Q: The target is a Roseateles protein containing a PEP-CTERM sorting domain, and this may be only part of it.

Target sequence: MGKFLIRLAASAALAAAALHAQAAVVTGTLNGWQDSSYNTQIGDGSNFIKIEWSWATNHFGYFYSVDFGGDFQVAVATGVTNINQITDASIFNFGAYATPALGDGDVHNGVGSFVVWKSSDQRYGVLRIDHIHDYKLDGTWWYQGDGSGNFNTQGNQVPEPGSLALGLLALGLLPLGTRRARNAAR

Starting minibinder: MKLSKRKKIILALGAAYYAGMGVSLEEFIEILEKDHEEVTDPEIKEELQNMIEYAREKLEEAQ

This is the structural model for those sequences.
């Protein structure tokens, strides 16, 4: 009985972790982001990508990797109008800096553009430019820490099973089973 | 003056982008001066002033 429950709980925990990892696209927003802001980070609470941008005029700006090609690189996701179109973020033309300035060079014409950062250890973050006003940028970001460049999650909705599995483990099912097994060896 | 290396690079990239569209460096500085007039945030206004001063120095060096 104890060995079966331990194996079942371990299998459920591994399945929950695998499902959680497959669905771990984290999203958030930026409001009023400006170029001298303080090592802006997007991430999942455990790991992050540093993102940066700067402007030259109210209409012209550039996105950067930290230290101009250090641990992170940046690209405009040309042709993308929806996050779910990014099925392989690795295909973009990454470099030290990028600009979504289109046509007449006005960065406001780049509103709706997607900017992608890649870390040296192959983690990806994406920013959609939602608004630029008074040299400040509002945007929506997405992040994946698992090395996937696929931000299309519409076909794969998974529950949040990691918190439930951790809760069951924290309630002592695992330590109780482990202690009985060790103590029975007496 | 007190422009960071990063901001100097951005300014040069902006000037080059505008030059590719037929905007002279002097015309580009006029864009910065208009931006400076319109902006109300004092930190941004000071940064624009520093950028204008730097760009004018480079214009004078080119003449």
């Amino acid at each position: 009985m104890g060995k079966f429950l331990i194996r079942l709980a371990a299998s459920a925990a591994l399945a929950a972790a695998a499902l959680h990892a497959q669905a771990a696209v984290v999203t958030g927003t930026l409001n009023g982001w400006q170029d001298s802001s303080y090592n802006t980070q997007i991430g999942d609470g455990s790991n992050f990508i540093k993102i940066e941008w700067s402007w030259a005029t109210n209409h012209f700006g550039y996105f950067y990797s930290v230290d101009f090609g250090g641990d992170f690189q940046v690209a405009v996701a040309t042709g993308v109008t929806n996050i779910n179109q990014i099925t392989d973020a690795s295909i973009f033309n990454f470099g030290a800096y990028a600009t979504p300035a289109l046509g007449d060079g006005d960065v406001h014409n780049g509103v709706g553009s997607f900017v992608v950062w890649k870390s040296s250890d192959q983690r990806y973050g994406v920013l959609r430019i939602d608004h630029i006003h008074d040299y400040k940028l509002d945007g929506t970001w997405w992040y994946q820490g698992d090395g996937s460049g696929n931000f299309n999650t519409q076909g794969n909705q998974v529950p949040e099973p990691g918190s439930l599995a951790l809760g069951l483990l924290a309630l002592g099912l695992l330590p109780l089973g482990t202690r009985r097994a060790r103590n029975a060896a007496r | 003056m007190k422009l960071s290396k990063r901001k100097k690079i951005i300014l040069a990239l902006g000037a080059a982008y505008y030059a590719g569209m037929g905007v002279s460096l002097e015309e580009f500085i006029e864009i910065l001066e208009k931006d400076h007039e319109e902006v109300t945030d004092p930190e941004i206004k000071e940064e624009l002033q520093n950028m204008i001063e730097y760009a004018r120095e480079k214009l004078e060096e080119a003449q």

What is the site like?

A: Three binder helices meet target strands and loops rich in aromatics, including W55, F60, Y62, Y64 and Y135, with acidic D35 and E52 nearby. All structures and outcomes here are model predictions, untested by experiment.

Q: Take binder substitutions K7R and G14A, in the first helix. K7 salt-bridges target D35 and hydrogen-bonds to target S54 and the W55 backbone; G14 grazes target A56 and F60.

A: The modelled interaction gets stronger, and this becomes the running best. R7 keeps the bridge and backbone bond, and trades the S54 bond for packing on target W55. A14 makes only light contact. Arginine's flat tip may suit tryptophan, and alanine favors helices, so either could help.

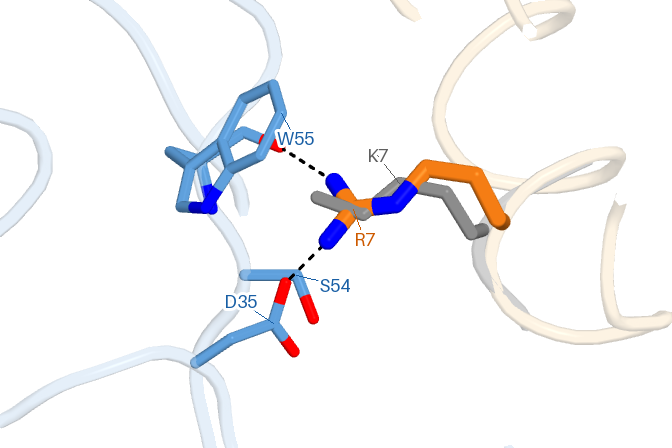
K7R beside target D35, S54 and W55, with old side chains gray, new ones orange and target residues blue. Here and below, any dashes link polar atoms that lie close in one sampled model; the discussion ignores those that don't recur across predictions.

Q: What about D35E, in the second helix? The binder's D35 hydrogen-bonds to the target's N58 backbone and Y135, and packs against that tyrosine.

A: It is a predicted gain, and is carried forward. E35 keeps both bonds and now packs against target T57 and N58 instead. The extra methylene probably lets it lie along that surface.

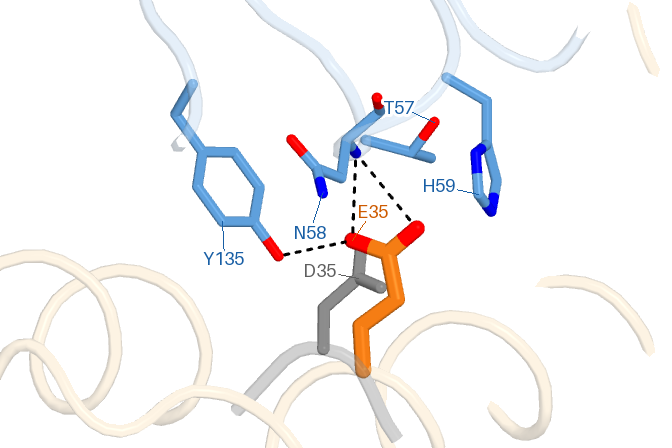
D35E with target T57, N58, H59 and Y135.

Q: And Y17F with E35V? Binder Y17 rests on target F60 and L102, while E35 makes those two bonds.

A: The design badly underperforms in silico, with no reliable binding pose. Valine cannot make glutamate's hydrogen bonds, a plausible cause, though Y17F comes with it.

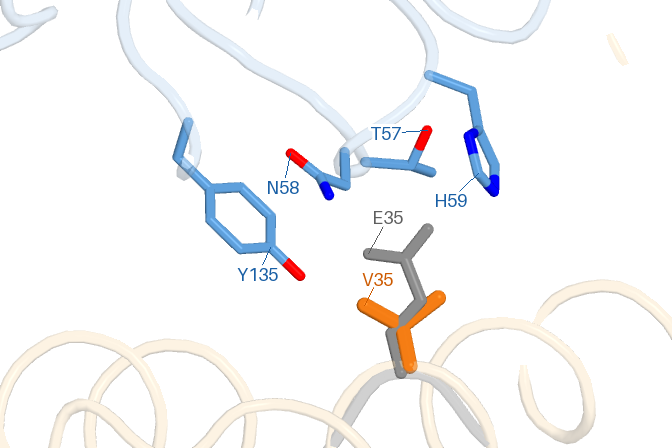
E35V overlaid on the earlier pose, near target T57, N58 and Y135.

Q: R7D and A14D? Binder R7 pairs with target D35, and A14 now sits against target F60.

A: A large predicted loss follows, and the model cannot place the binder confidently. One aspartate would face another acid and the other an aromatic ring, both likely unfavorable.

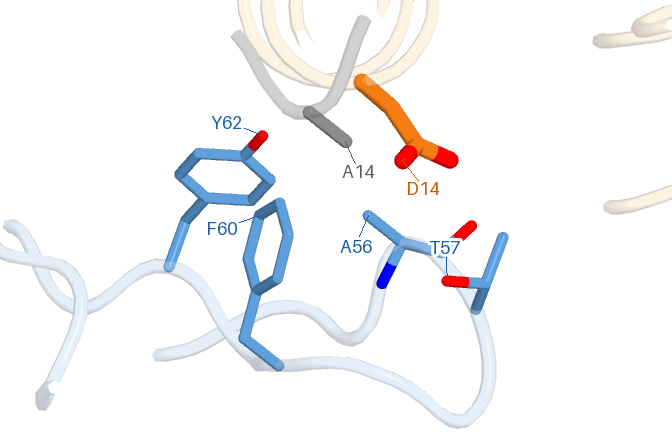
A14D among target A56, T57, F60 and Y62.

Q: How about R7K with V39I? Binder R7 touches target D35 and W55; V39, in a loop, touches target Y135.

A: The modelled interaction gets much weaker, with no dependable pose. Lysine serves in the starting design, so suspicion leans toward the bulkier isoleucine, without proof.

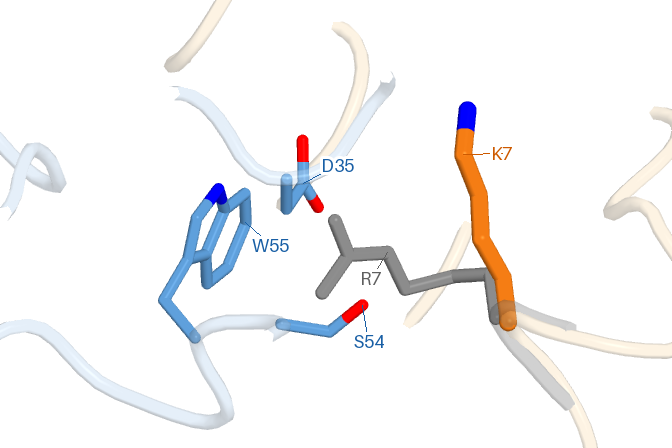
R7K overlaid on the earlier pose, beside target D35, S54 and W55.

Q: R6M and E47D? Binder R6 salt-bridges target E52 and lies against target Y38 and Y64. E47, in the third helix, rests on target W55.

A: This is a large predicted loss. M6 touches target Y64 and F68 but forms no bridge. D47 keeps the W55 contact and bonds to target Q34, yet sits close to target D35. Both the missing charge pair and the repulsion may cost.

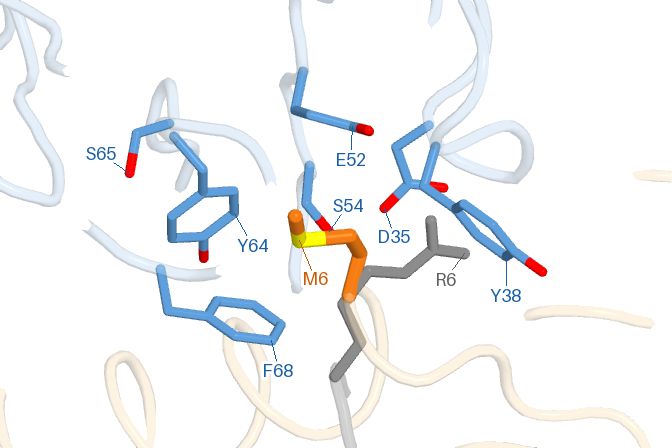
R6M with target Y38, E52, Y64 and F68.

Q: F28N and L32M? Both binder residues only brush target T57, and L32 also brushes target A56.

A: The pair underperforms heavily in silico. Neither new residue holds a steady target contact. Such faint contacts hardly explain the drop; the originals may support the binder's own core.

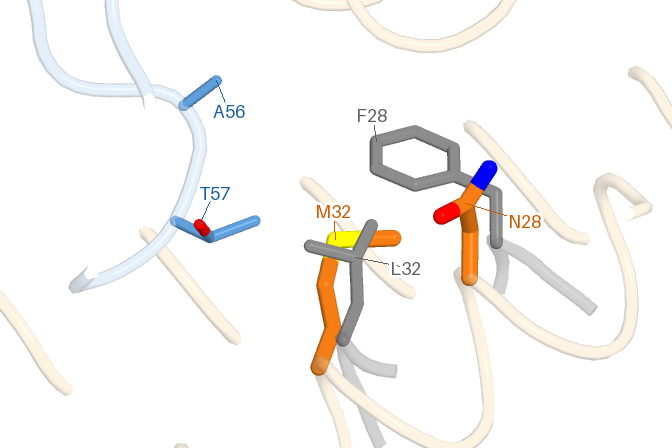
L32M and F28N near target A56 and T57.

Q: What of R7K with Y17E? Binder R7 engages target D35 and W55, and Y17 covers target F60 and L102.

A: The prediction is essentially unchanged, and the running best stays. K7 retains the bridge and backbone bond, while E17 merely grazes target Y62. Apparently neither arginine nor an aromatic ring is essential at these positions.

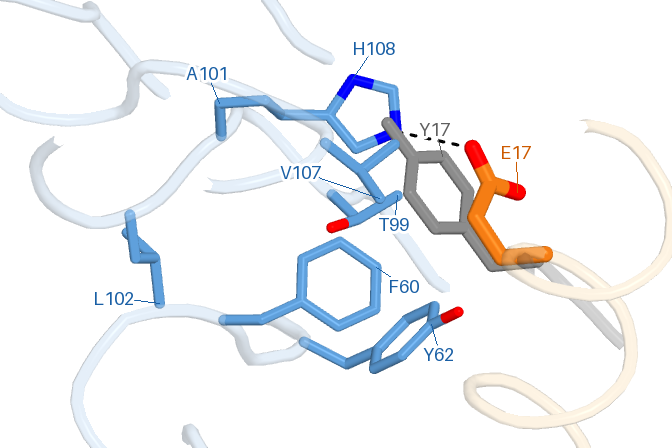
Y17E near target F60, Y62 and L102.

Q: And E35I alone? Binder E35 bonds to the target's N58 backbone and Y135.

A: The modelled interaction gets far weaker, and no trustworthy pose emerges. As with valine, a branched nonpolar side chain cannot supply those bonds, which suggests they matter.

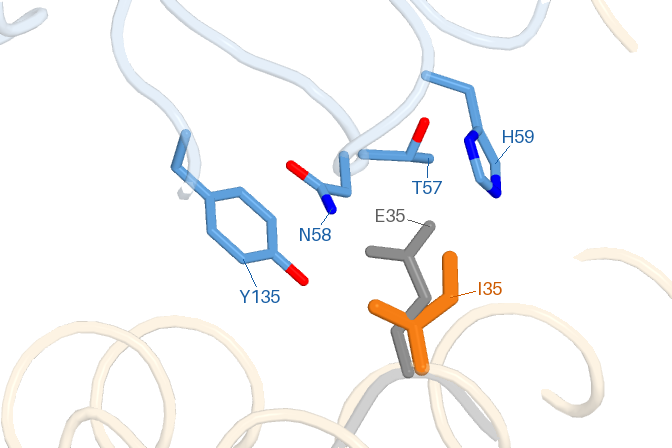
E35I overlaid on the earlier pose, near target T57, N58 and Y135.

Q: Consider Y18W, V39T, I44H and L48F. Binder Y18 contacts target F60, V39 target Y135, L48 target W55, and I44 both W55 and Y135.

A: Together they bring a large predicted loss. W18 makes little contact, T39 bonds to target Y135, H44 bonds to target Q34 and D35, and F48 moves onto Y135. Binder positions 7, 44, 47 and 48 all stop packing on target W55, and E35 loses its Y135 bond. The new bonds seemingly cannot compensate.

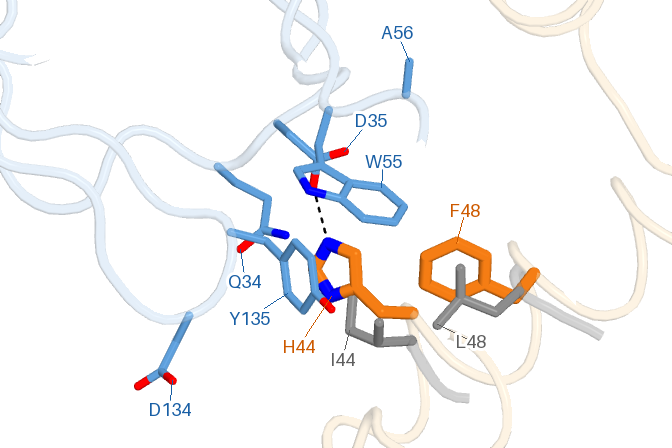
I44H and L48F with target Q34, D35, W55 and Y135.

Q: I9V, Y17L, M21Q and E33I? Of these binder residues, only Y17 steadily touches the target, at F60 and L102.

A: The design outperforms in silico and becomes the running best. L17 keeps both contacts and adds target A101, Q21 reaches target L102, and V9 and I33 make no lasting contact. Better coverage of this nonpolar patch is a plausible reason, but no single substitution can be credited.

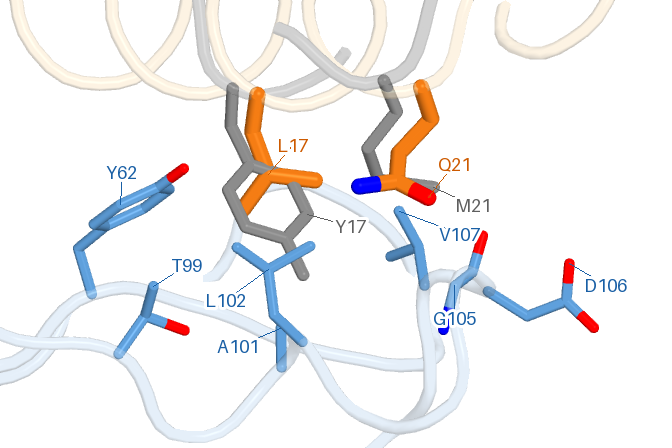
Y17L and M21Q near target Y62, A101 and L102.

Q: L13W, L17R, V39F and I44V? Binder L13 lies on target Y62 and Y97, L17 on that patch, V39 on target Y135, and I44 on target W55 and Y135.

A: The predicted loss is severe, leaving no credible pose. Two large rings may crowd the interface, arginine brings charge to a nonpolar patch, and valine shortens a contact; their effects cannot be separated.

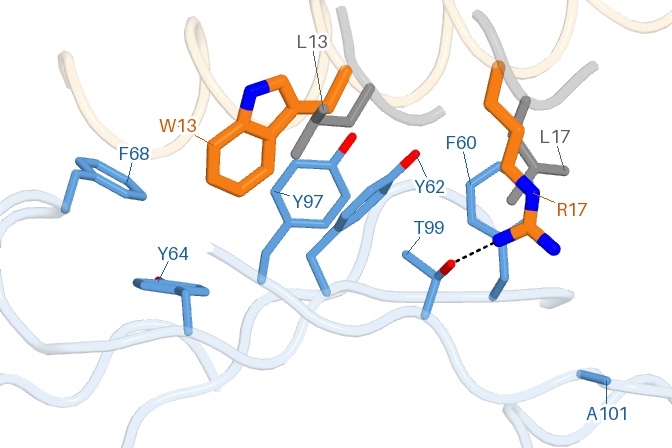
L13W and L17R with target F60, Y62, Y97 and A101.

Q: What about L48M? Binder L48 packs against target W55.

A: The modelled interaction gets weaker. M48 keeps W55 and also reaches target Y135, so the contacts do not explain the result. Methionine's flexibility may be a cost.

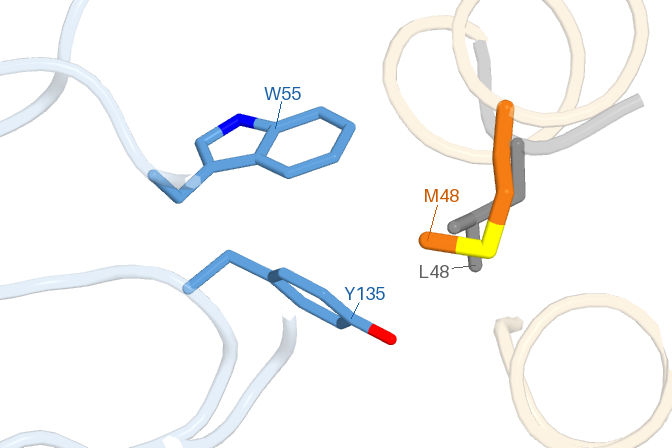
L48M beside target W55 and Y135.

Q: A14V and Y18N? Both binder residues lean on target F60.

A: They underperform by a wide margin in silico, with no settled pose. Valine may be too bulky for a close approach, and asparagine gives up a ring's packing surface.

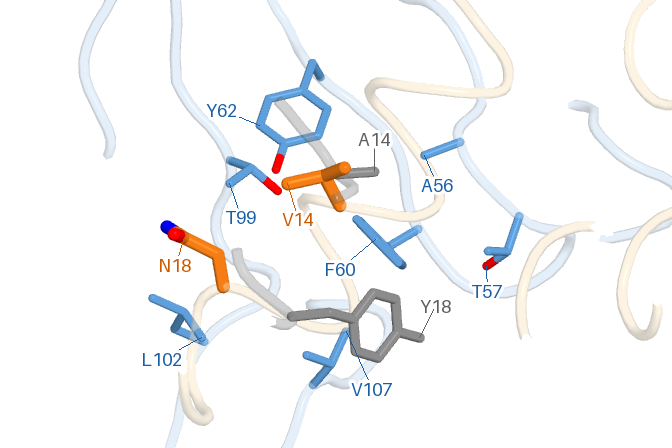
A14V and Y18N overlaid on the earlier pose, around target A56, F60 and Y62.

Q: R6E, R7Q, L17I and E35D? The binder's arginines pair with target E52 and D35, L17 covers target F60, A101 and L102, and E35 bonds to target N58 and Y135.

A: The result is a large predicted loss and an uncertain pose. Removing both salt bridges and putting an acid near target E52 is the likeliest cause, though the other substitutions may contribute.

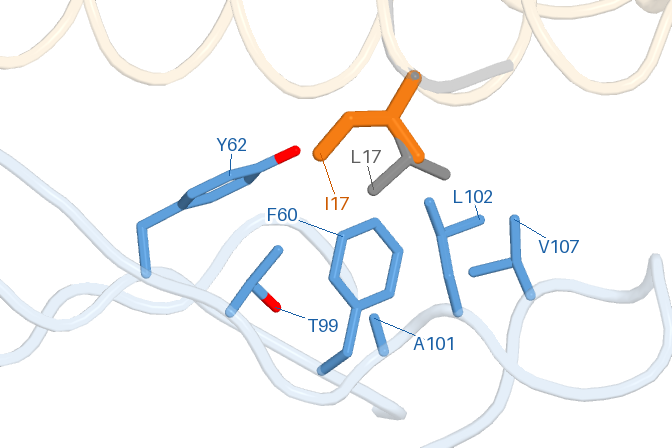
L17I overlaid on the earlier pose, near target F60, A101 and L102.

Q: R6K, I10Y, L13M and Y18F? Binder I10 nestles among target S54, A56, Y62 and Y64. R6 meets target E52 and Y64, L13 target Y62 and Y97, and Y18 target F60.

A: The modelled interaction gets much weaker, and the binder has no confident placement. Three substitutions are conservative, so tyrosine overfilling the isoleucine's space is a reasonable guess.

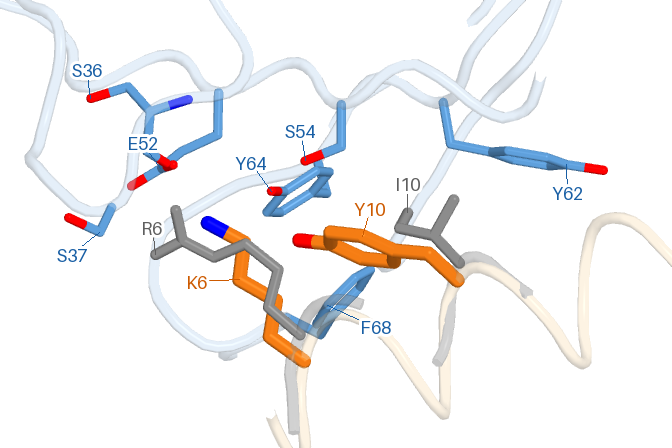
I10Y and R6K overlaid on the earlier pose, with target E52, S54, Y62 and Y64.

Q: And I10W, Q21L, E35L and I44M? Binder I10 fills that space, Q21 touches target L102, E35 holds its two bonds, and I44 spans target W55 and Y135.

A: This design underperforms sharply in silico, again without a reliable pose. It repeats two suspect features: a big ring at binder position 10 and a nonpolar residue at 35.

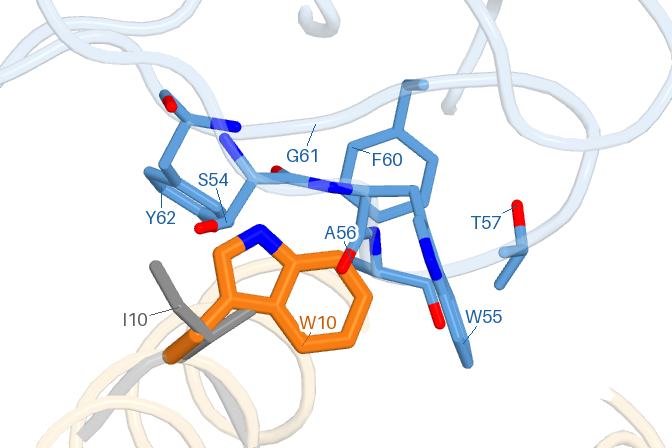
I10W overlaid on the earlier pose, among target S54, A56 and Y62.

Q: Which design is best overall?

A: The one carrying K7R, I9V, G14A, Y17L, M21Q, E33I and D35E. It far outperforms the start in silico, with a confidently modelled interface.

Its sequence: MKLSKRRKVILALAAALYAGQGVSLEEFIEILIKEHEEVTDPEIKEELQNMIEYAREKLEEAQ

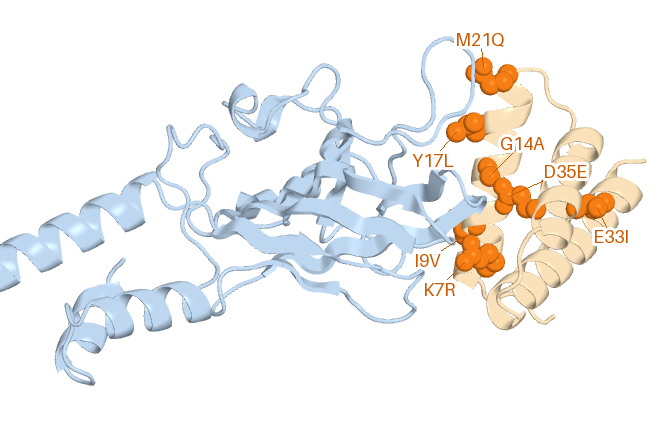
The final complex, with the target pale blue, the binder pale orange and side chains differing from the start as orange spheres.

Q: What does this target want from a binder?

A: The predictions favor positive charges at binder positions 6 and 7, facing target E52 and D35, and glutamate at 35, bonding to the target's N58 backbone and Y135. They favor aliphatic I10 and L13 against target Y62, small A14 and aromatic Y18 against target F60, and L17 with Q21 near target L102, although 17 shows some tolerance. Binder V39, I44, E47, L48 and M51 cover the target's W55 and Y135.

The clearest things to avoid are a nonpolar residue at binder position 35 and, less severely, methionine at 48. Combined substitutions also caution against acids at 6, 7 or 14, large rings at 10 or 13, and disturbing the binder's F28 and L32.